Reading antibody mutations at the surface of an SRPBCC protein

The binder, an antibody Fv, covers a patch of strands and adjoining loops on an SRPBCC family protein from Actinomycetes. This surface mixes acidic side chains and arginines with valines and aromatic rings.

Target sequence: MSEILVEETVDRPIGAVWAVVSDVTGHRLPLTHVTTDPGEPGVGWRFAGVTALGPLRFTDSMVVTRWTPPSPERPDYAEYAVVKTGRLLSGWAEVTLESVAAARTTVRWREEIVVHPYALGRLAAPLTDRAVRAMFRRAVAEMLSRA

Starting design: VH: EVQLQESGPSLVKPSQTLSLTCSVTGDSVTSEGWSWIRKFPGNKLEYMGYIRLSGRTYYHPSLKSRISITRDTSKNQYYLQLNSVTTEDTATYYCASRGLSVWGAGTTVTVSS VL: DIVLTQSPATLSVTPGDSVSLSCRASQSVDFDLHWYQQKSHESPRLLIKYALALLSGIPSRFSGSGSGTDFTLSINSVETEDFGMYFCQQSESQSYTFGGGTKLEIK

Co-folded model of the target and the binder:
Amino acid sequence: MSEILVEETVDRPIGAVWAVVSDVTGHRLPLTHVTTDPGEPGVGWRFAGVTALGPLRFTDSMVVTRWTPPSPERPDYAEYAVVKTGRLLSGWAEVTLESVAAARTTVRWREEIVVHPYALGRLAAPLTDRAVRAMFRRAVAEMLSRA
Amino acid sequence: EVQLQESGPSLVKPSQTLSLTCSVTGDSVTSEGWSWIRKFPGNKLEYMGYIRLSGRTYYHPSLKSRISITRDTSKNQYYLQLNSVTTEDTATYYCASRGLSVWGAGTTVTVSS
Amino acid sequence: DIVLTQSPATLSVTPGDSVSLSCRASQSVDFDLHWYQQKSHESPRLLIKYALALLSGIPSRFSGSGSGTDFTLSINSVETEDFGMYFCQQSESQSYTFGGGTKLEIK
């Protein structure tokens, strides 16, 4: 599946937007539960989304590879990145925040998912790229509305 | 699909300013961060700097006194200026997305008398 | 600047061989290490992000491993289209740096 990009600009300060987007438990998809390592997120911190479709369970395991909250040294920028570490899915996600004006933040959420060949046989009627992008945009928009 | 294309002179004399243009299609120049990279003879790659969504720039410290990266929203382009060039600035110059996932075709610039 | 040292400088192999390319960083870059392929007369092509993540459209014979200072790009059963230059690049700091490259060539 090709890269999915969601770009939204919100009239909120970068710190408020960071608090929402960096909480991995707050951007769940339907039928999905998030498990995490103990403690605070940072490089090496692991988490997983577990999706249940009737008797089937899919685990989407991830490790944080970059974690840069807004800071006094770079108050106008924040980002984090993860890679997928599970057996069925590989890929990556990047979330970047940039202040474009006082109390106005642009969020870019990039994700690419590479499905292992054995998982393809379980998707006999695969979703179109357009449908997947629409669901992802809606999920990100709902998350950002809480900022 | 984002596509990048470099343009500019292939020959520049020492002490002059090298000016290159990157034309962006498939995305707005203001909706992404954009980079310049160069490859010297002998296959050495050097990251030169970027311009962010906000228009703020980062320049590699070794180039900081000579480099400028700018953009023009109306033309959907961004630019490299490198002042006071020497023969050591002979290289192939690439524009790329800030994450270096999309690259232009590259343009070779020779600095000689 | 963070120095990335790639070894070997040249690998000569026959199609079907499996190979590993090394990249070592002068200090820890955590997972902020990326791999590129550049064939003759082409621009670089990103293969692997964050040491581990294979990009969409890259053949599954490519894989990446490592963290911190020691990184490996592996190609299982090299194909004729794989010959060319391979570079590692770190993004731990804004002063991105590249390795010197490994040339993969036909024996």
């Amino acid at each position: 599946m090709s890269e999915i990009l969601v770009e939204e600009t919100v009239d909120r300060p970068i710190g408020a937007v960071w608090a929402v987007v960096s909480d991995v438990t707050g951007h769940r998809l339907p039928l999905t539960h998030v498990t995490t390592d103990p403690g605070e997120p940072g490089v090496g911190w692991r988490f997983a989304g577990v999706t249940a479709l009737g008797p089937l369970r899919f685990t989407d395991s991830m490790v944080v590879t970059r974690w840069t909250p807004p800071s006094p040294e770079r108050p106008d920028y924040a980002e984090y990145a993860v890679v997928k570490t599970g057996r069925l899915l590989s890929g990556w996600a990047e979330v970047t925040l940039e202040s474009v004006a006082a109390a106005r933040t642009t969020v870019r959420w990039r994700e690419e998912i590479v499905v292992h060949p054995y998982a393809l046989g379980r998707l006999a009627a695969p979703l179109t790229d357009r449908a997947v992008r629409a669901m992802f945009r809606r999920a990100v928009a709902e998350m950002l509305s809480r900022a | 699909e984002v596509q990048l294309q470099e343009s500019g002179p292939s020959l520049v004399k020492p002490s002059q300013t090298l000016s290159l243009t990157c034309s962006v299609t498939g995305d707005s120049v203001t909706s992404e961060g954009w980079s310049w990279i160069r490859k010297f003879p002998g296959n050495k790659l050097e990251y030169m700097g970027y311009i962010r969504l906000s228009g703020r720039t980062y320049y590699h410290p070794s180039l900081k006194s000579r480099i400028s990266i700018t953009r023009d929203t109306s033309k959907n382009q961004y630019y490299l200026q490198l002042n006071s060039v020497t023969t050591e600035d002979t290289a192939t110059y690439y524009c790329a997305s800030r994450g270096l996932s999309v690259w232009g075709a590259g343009t070779t610039v020779t600095v000689s008398s | 600047d963070i120095v990335l040292t790639q070894s070997p400088a040249t690998l000569s192999v026959t199609p079907g061989d499996s190979v590993s390319l090394s990249c070592r960083a002068s200090q820890s870059v955590d997972f902020d290490l990326h791999w590129y392929q550049q064939k003759s007369h082409e621009s670089p092509r990103l293969l692997i992000k964050y040491a581990l993540a294979l990009l969409s459209g890259i053949p599954s014979r490519f894989s990446g491993s490592g963290s911190g200072t020691d990184f490996t790009l592996s190609i299982n059963s090299v194909e004729t289209e794989d010959f060319g230059m391979y570079f590692c690049q770190q993004s731990e700091s804004q002063s991105y740096t590249f390795g010197g490259g490994t040339k993969l060539e036909i024996k």

All structures and binding effects here are calculated estimates that only experiments could confirm. Residues labelled VH or VL belong to the antibody, numbered sequentially along each chain, and all others belong to the target. Each variant is compared with the parent, the best design so far.

Q: VL L52 rests against target V83, VL L55 grazes W92 and E112, and VL S91 hydrogen-bonds to R66. What does VL L52Y + L55K + S91I do?

A: Predicted affinity falls sharply, and no reliable pose emerges. Isoleucine cannot supply a side-chain hydrogen bond to R66, and tyrosine may crowd V83, but neither effect is isolated.

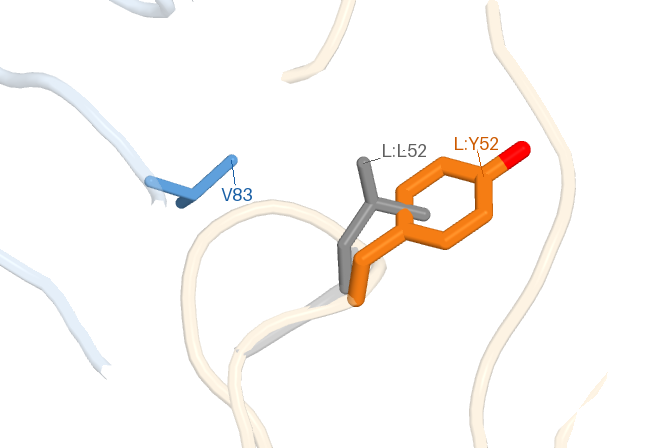
VL L52Y near target V83, overlaid on the parent's pose, with the old side chain gray, the new one orange and target residues blue. Throughout, dashed lines are the polar contacts of just the one model drawn; the text follows the consensus of the predictions, so the two can differ.

Q: VH R52 forms salt bridges with target D76 and E98, VH L53 touches T106 and R108 while its backbone bonds to E98, and VH R98 hydrogen-bonds to Y77. How does VH R52Q + L53P + R98Q fare?

A: It is disfavored by the calculation, with an uncertain binding geometry. Glutamine cannot form salt bridges and proline lacks a backbone NH, so the hold on this acidic patch may loosen.

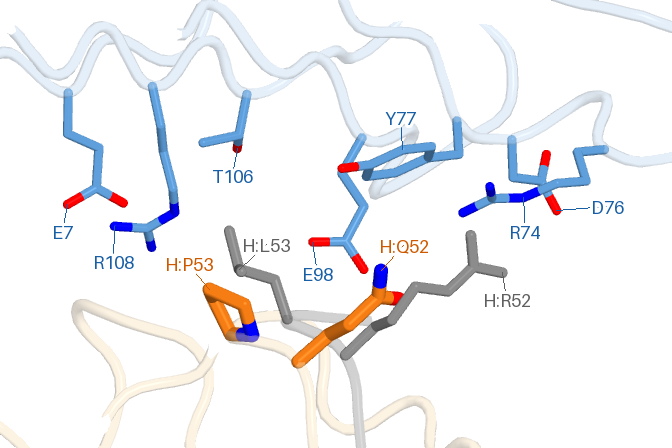
VH R52Q + L53P with target D76, Y77, E98, T106 and R108.

Q: The VH S31 backbone bonds to target R108, and VL D30 touches V43. VL Y50 lies across T65, R66, A81 and V83 and hydrogen-bonds to E94. What follows from VH S31L + VL D30H + VL Y50K?

A: The variant is predicted to impair binding severely. Its placement is unresolved, but replacing a broadly packed ring with a positive charge near R66 is a plausible cause.

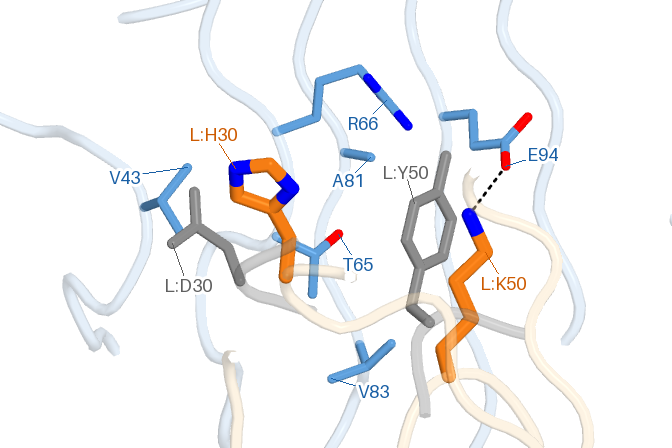
VL Y50K + D30H with target V43, T65, R66, A81, V83 and E94.

Q: VH E32 pairs with target R108 and R110, VH L53 contacts E98, T106 and R108, and VL L55 skims W92 and E112. What about VH E32D + VH L53I + VL L55M?

A: Predicted affinity falls, and the model finds no dependable pose. Even conservative mutations alter shape: aspartate has less reach, and isoleucine branches closer to the backbone. Either might spoil the fit.

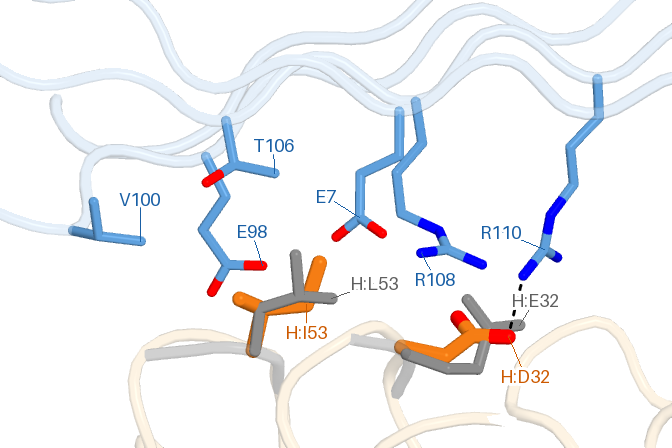
VH L53I + E32D with target E98, T106, R108 and R110.

Q: VH E32 bridges target R108 and R110, VH G99 has no lasting contact, and VL Q94 brushes R74. What is the effect of VH E32Q + VH G99D + VL Q94E?

A: This combination is predicted to improve binding and becomes the parent. VH Q32 packs against R108, VH D99 takes over the salt bridge to R110, and VL E94 gains one with R74. Pairing acids with more widely spaced arginines may outweigh the like charges now close together, VH D99 with target E94 and VL K49 with R110. No single mutation can claim the credit.

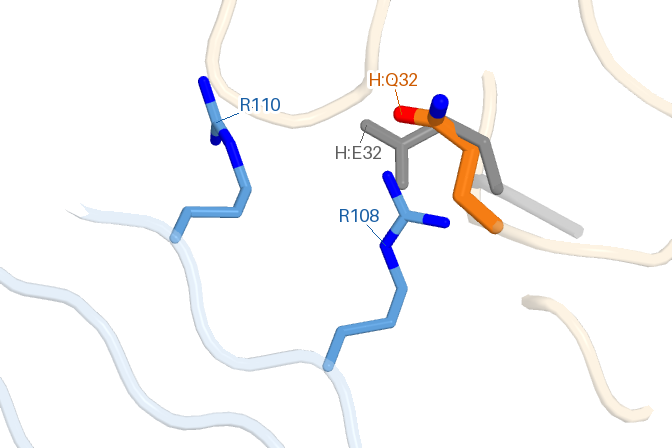
VH E32Q with target R108 and R110.

Q: VL L55 makes only glancing contact with target W92 and E112. Does VL L55M alone matter?

A: Predicted affinity is essentially unchanged, so the parent stays. Methionine settles against W92 without evident benefit. This suggests that the VH mutations caused the loss when L55M accompanied E32D + L53I.

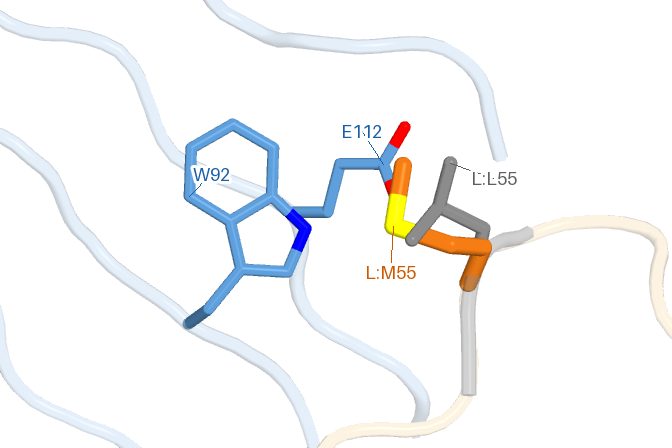
VL L55M with target W92 and E112.

Q: VL F31 packs against target V43 and T65. VL K49 lies on W92 and pairs with E94, while VL L55 sits at the edge of the interface. How does VL F31Y + K49P + L55F do?

A: The calculation strongly disfavors it and gives no trustworthy pose. Proline removes the salt bridge and could distort the framework, though the two new aromatic side chains may also contribute.

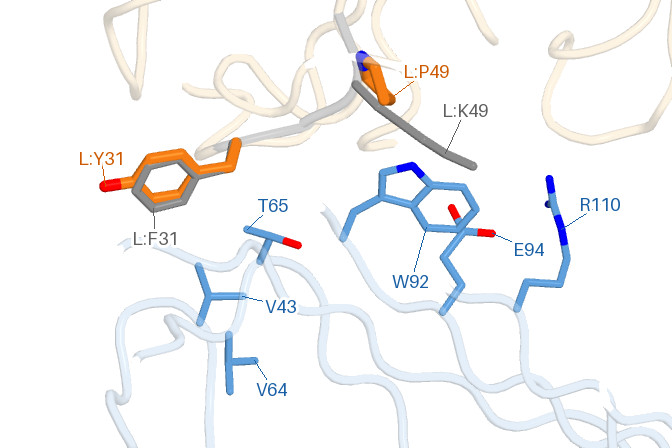
VL F31Y + K49P, overlaid on the parent's pose, with target V43, T65, W92 and E94.

Q: VH S31 bonds to target R108 through its backbone, VH S54 hydrogen-bonds to E98, and VH S101 grazes R110. What comes of VH S31D + S54I + S101Y?

A: Predicted binding stays about level, and the parent is kept. VH D31 retains the backbone bond but approaches the like charge of E7. VH I54 trades its bonds to E98 for packing on V100, and VH Y101 hydrogen-bonds to E112. Gains and losses may cancel.

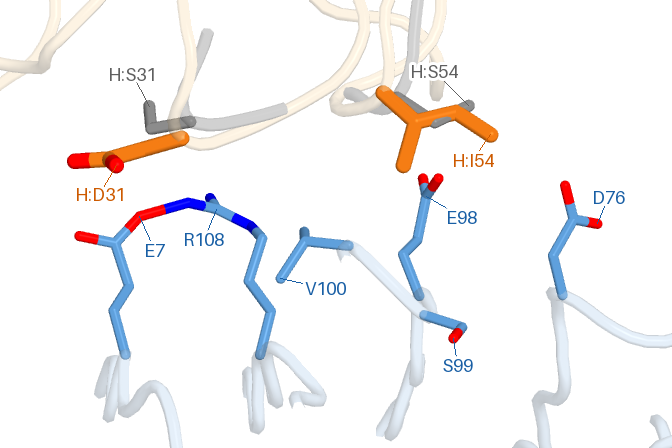
VH S54I + S31D with target E7, E98, V100 and R108.

Q: VH S101 lies just within reach of target R110, VL K49 contacts W92 and E94, and VL Y50 also bonds to E94. What happens with VH S101F + VL K49R + VL Y50F?

A: Predicted affinity drops steeply, leaving the pose in doubt. Phenylalanine lacks the hydroxyl that bonds to E94, and arginine may fit poorly near R110. Since tyrosine was tolerated at VH 101, the VL mutations are the likelier culprits.

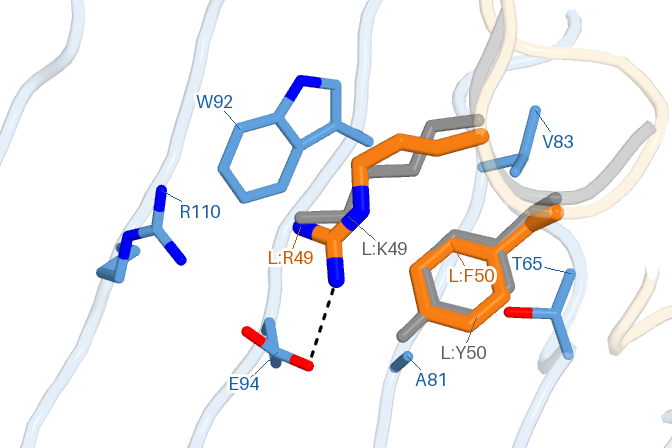
VL Y50F + K49R with target T65, V83, W92, E94 and R110.

Q: VL D32 forms a salt bridge with target R66. What does VL D32S do?

A: It is predicted to improve binding greatly and becomes the parent. Serine hydrogen-bonds to R66, and VL E92 now provides a salt bridge. VL Y50 gains packing on R66 while losing some on V83 and E94. The small, neutral side chain may let R66 settle better among its partners.

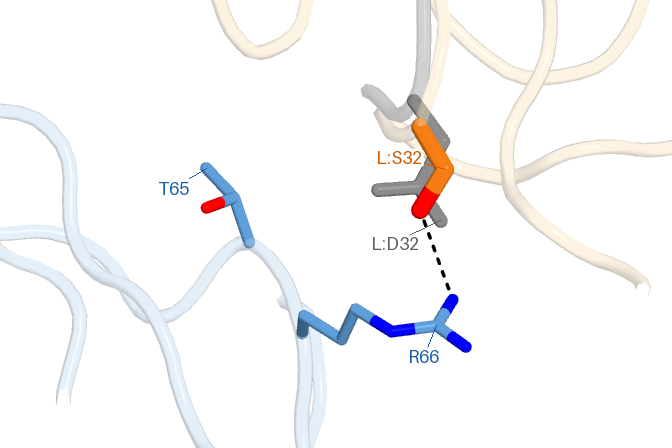
VL D32S with target T65 and R66.

Q: VH R56 packs against target D76 and forms a salt bridge with it. How does VH R56K compare?

A: The calculation finds little difference, and arginine is retained. Lysine keeps the salt bridge without the packing, suggesting that either positive side chain serves.

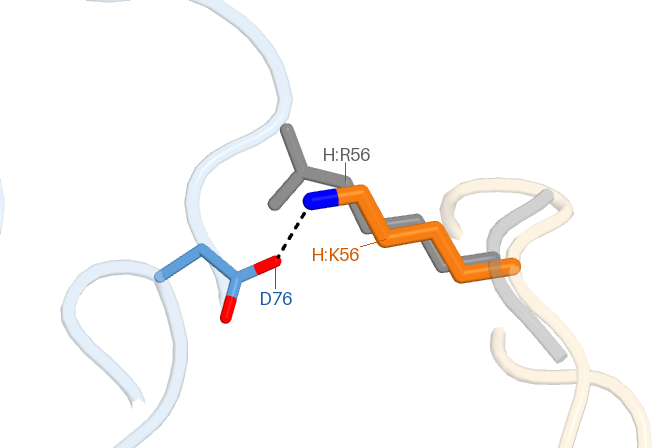
VH R56K with target D76.

Q: VL D30 touches target V43, the VL S91 backbone bonds to R66, and VL E92 pairs with R66. What results from VL D30Q + S91D + E92Q?

A: Predicted affinity rises, making this the new parent. VL Q30 still touches V43, VL D91 takes over the R66 salt bridge, and VL Q92 makes no persistent contact. VL Y50 regains packing on target E94. The acid may be better placed at VL 91, and a neutral neighbor may suit V43, but these effects are not separated.

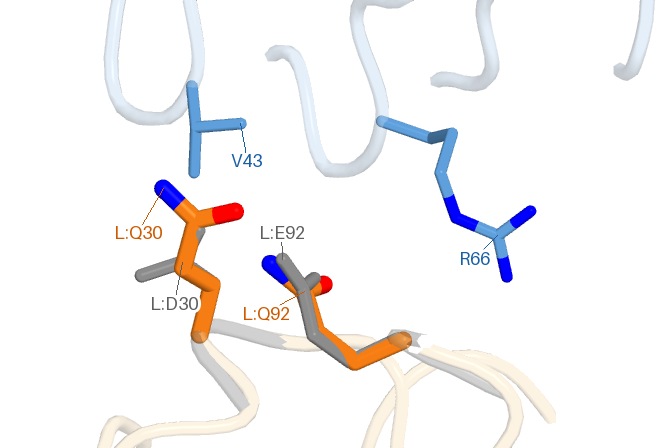
VL D30Q + E92Q with target V43 and R66.

Q: VH S31 has its backbone bond to target R108, VH S101 skims R110, and VL K49 engages W92 and E94. How does VH S31R + VH S101D + VL K49I fare?

A: It is heavily disfavored by the calculation, with no convincing pose. Isoleucine cannot pair with E94, and the new arginine may repel R108. Every variant replacing VL K49 has lost badly, though always alongside other mutations.

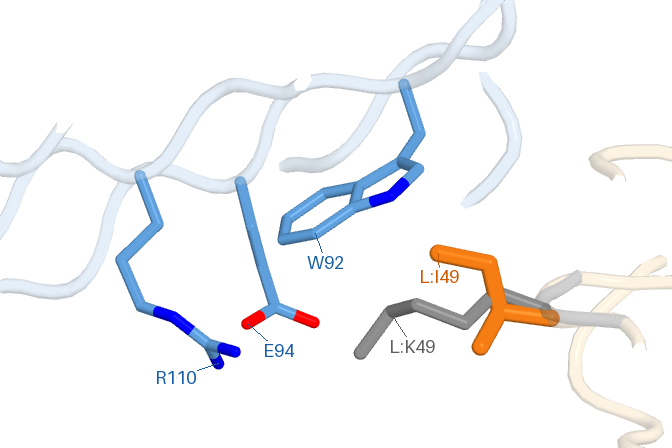
VL K49I, overlaid on the parent's pose, with target W92, E94 and R110.

Q: VH Y50 hydrogen-bonds to target R74, VL F31 covers V43 and T65, and VL Y50 spans T65, R66, A81, V83 and E94. What does VH Y50W + VL F31K + VL Y50V do?

A: A large fall in affinity is predicted, and the docking is uncertain. Both VL rings and both tyrosine hydroxyls disappear, probably costing packing and hydrogen bonds together.

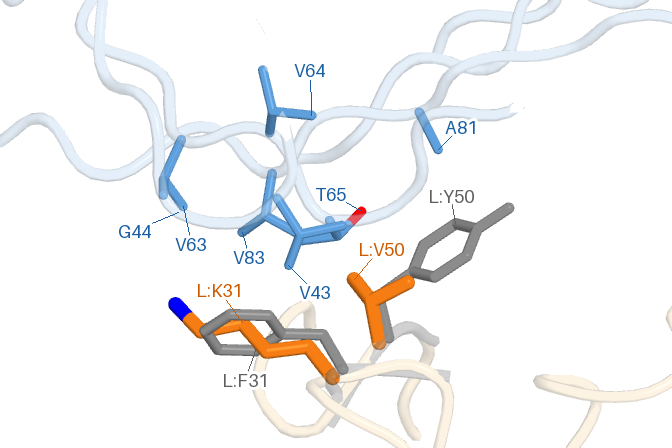
VL Y50V + F31K with target V43, T65, A81 and V83.

The best design carries VH E32Q + G99D and VL D30Q + D32S + S91D + E92Q + Q94E. It has a confidently modelled interface and is predicted to bind far better than the start.

Final design: VH: EVQLQESGPSLVKPSQTLSLTCSVTGDSVTSQGWSWIRKFPGNKLEYMGYIRLSGRTYYHPSLKSRISITRDTSKNQYYLQLNSVTTEDTATYYCASRDLSVWGAGTTVTVSS VL: DIVLTQSPATLSVTPGDSVSLSCRASQSVQFSLHWYQQKSHESPRLLIKYALALLSGIPSRFSGSGSGTDFTLSINSVETEDFGMYFCQQDQSESYTFGGGTKLEIK

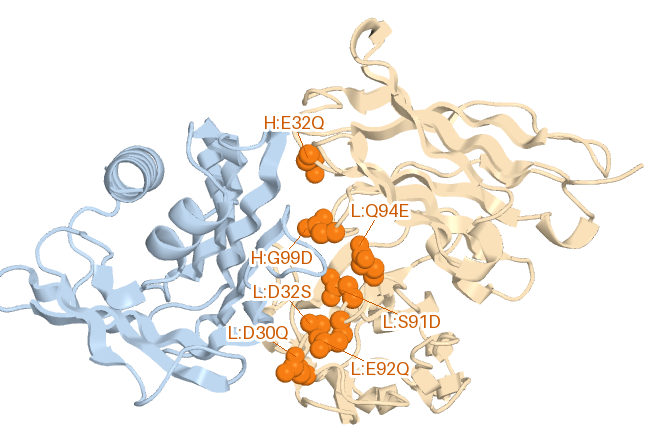
The final complex, target pale blue and binder pale orange, with side chains that differ from the start as orange spheres.

For this target, the predictions favor well-placed acids facing its arginines: VH D99 at R110, VL E94 at R74, and VL D91 at R66. The clearest single lesson is that small, neutral serine beats aspartate at VL 32, also beside R66. Target D76 and E98 suit positive partners, with arginine at VH 52 and arginine or lysine at VH 56.

The predictions also favor keeping VL F31 over target V43 and T65, VL Y50 across A81 and V83 with its bond to target E94, and VL K49 against W92 and E94. Avoid replacing these, even conservatively, and be cautious with VH L53, although the evidence for each comes only from combined mutations.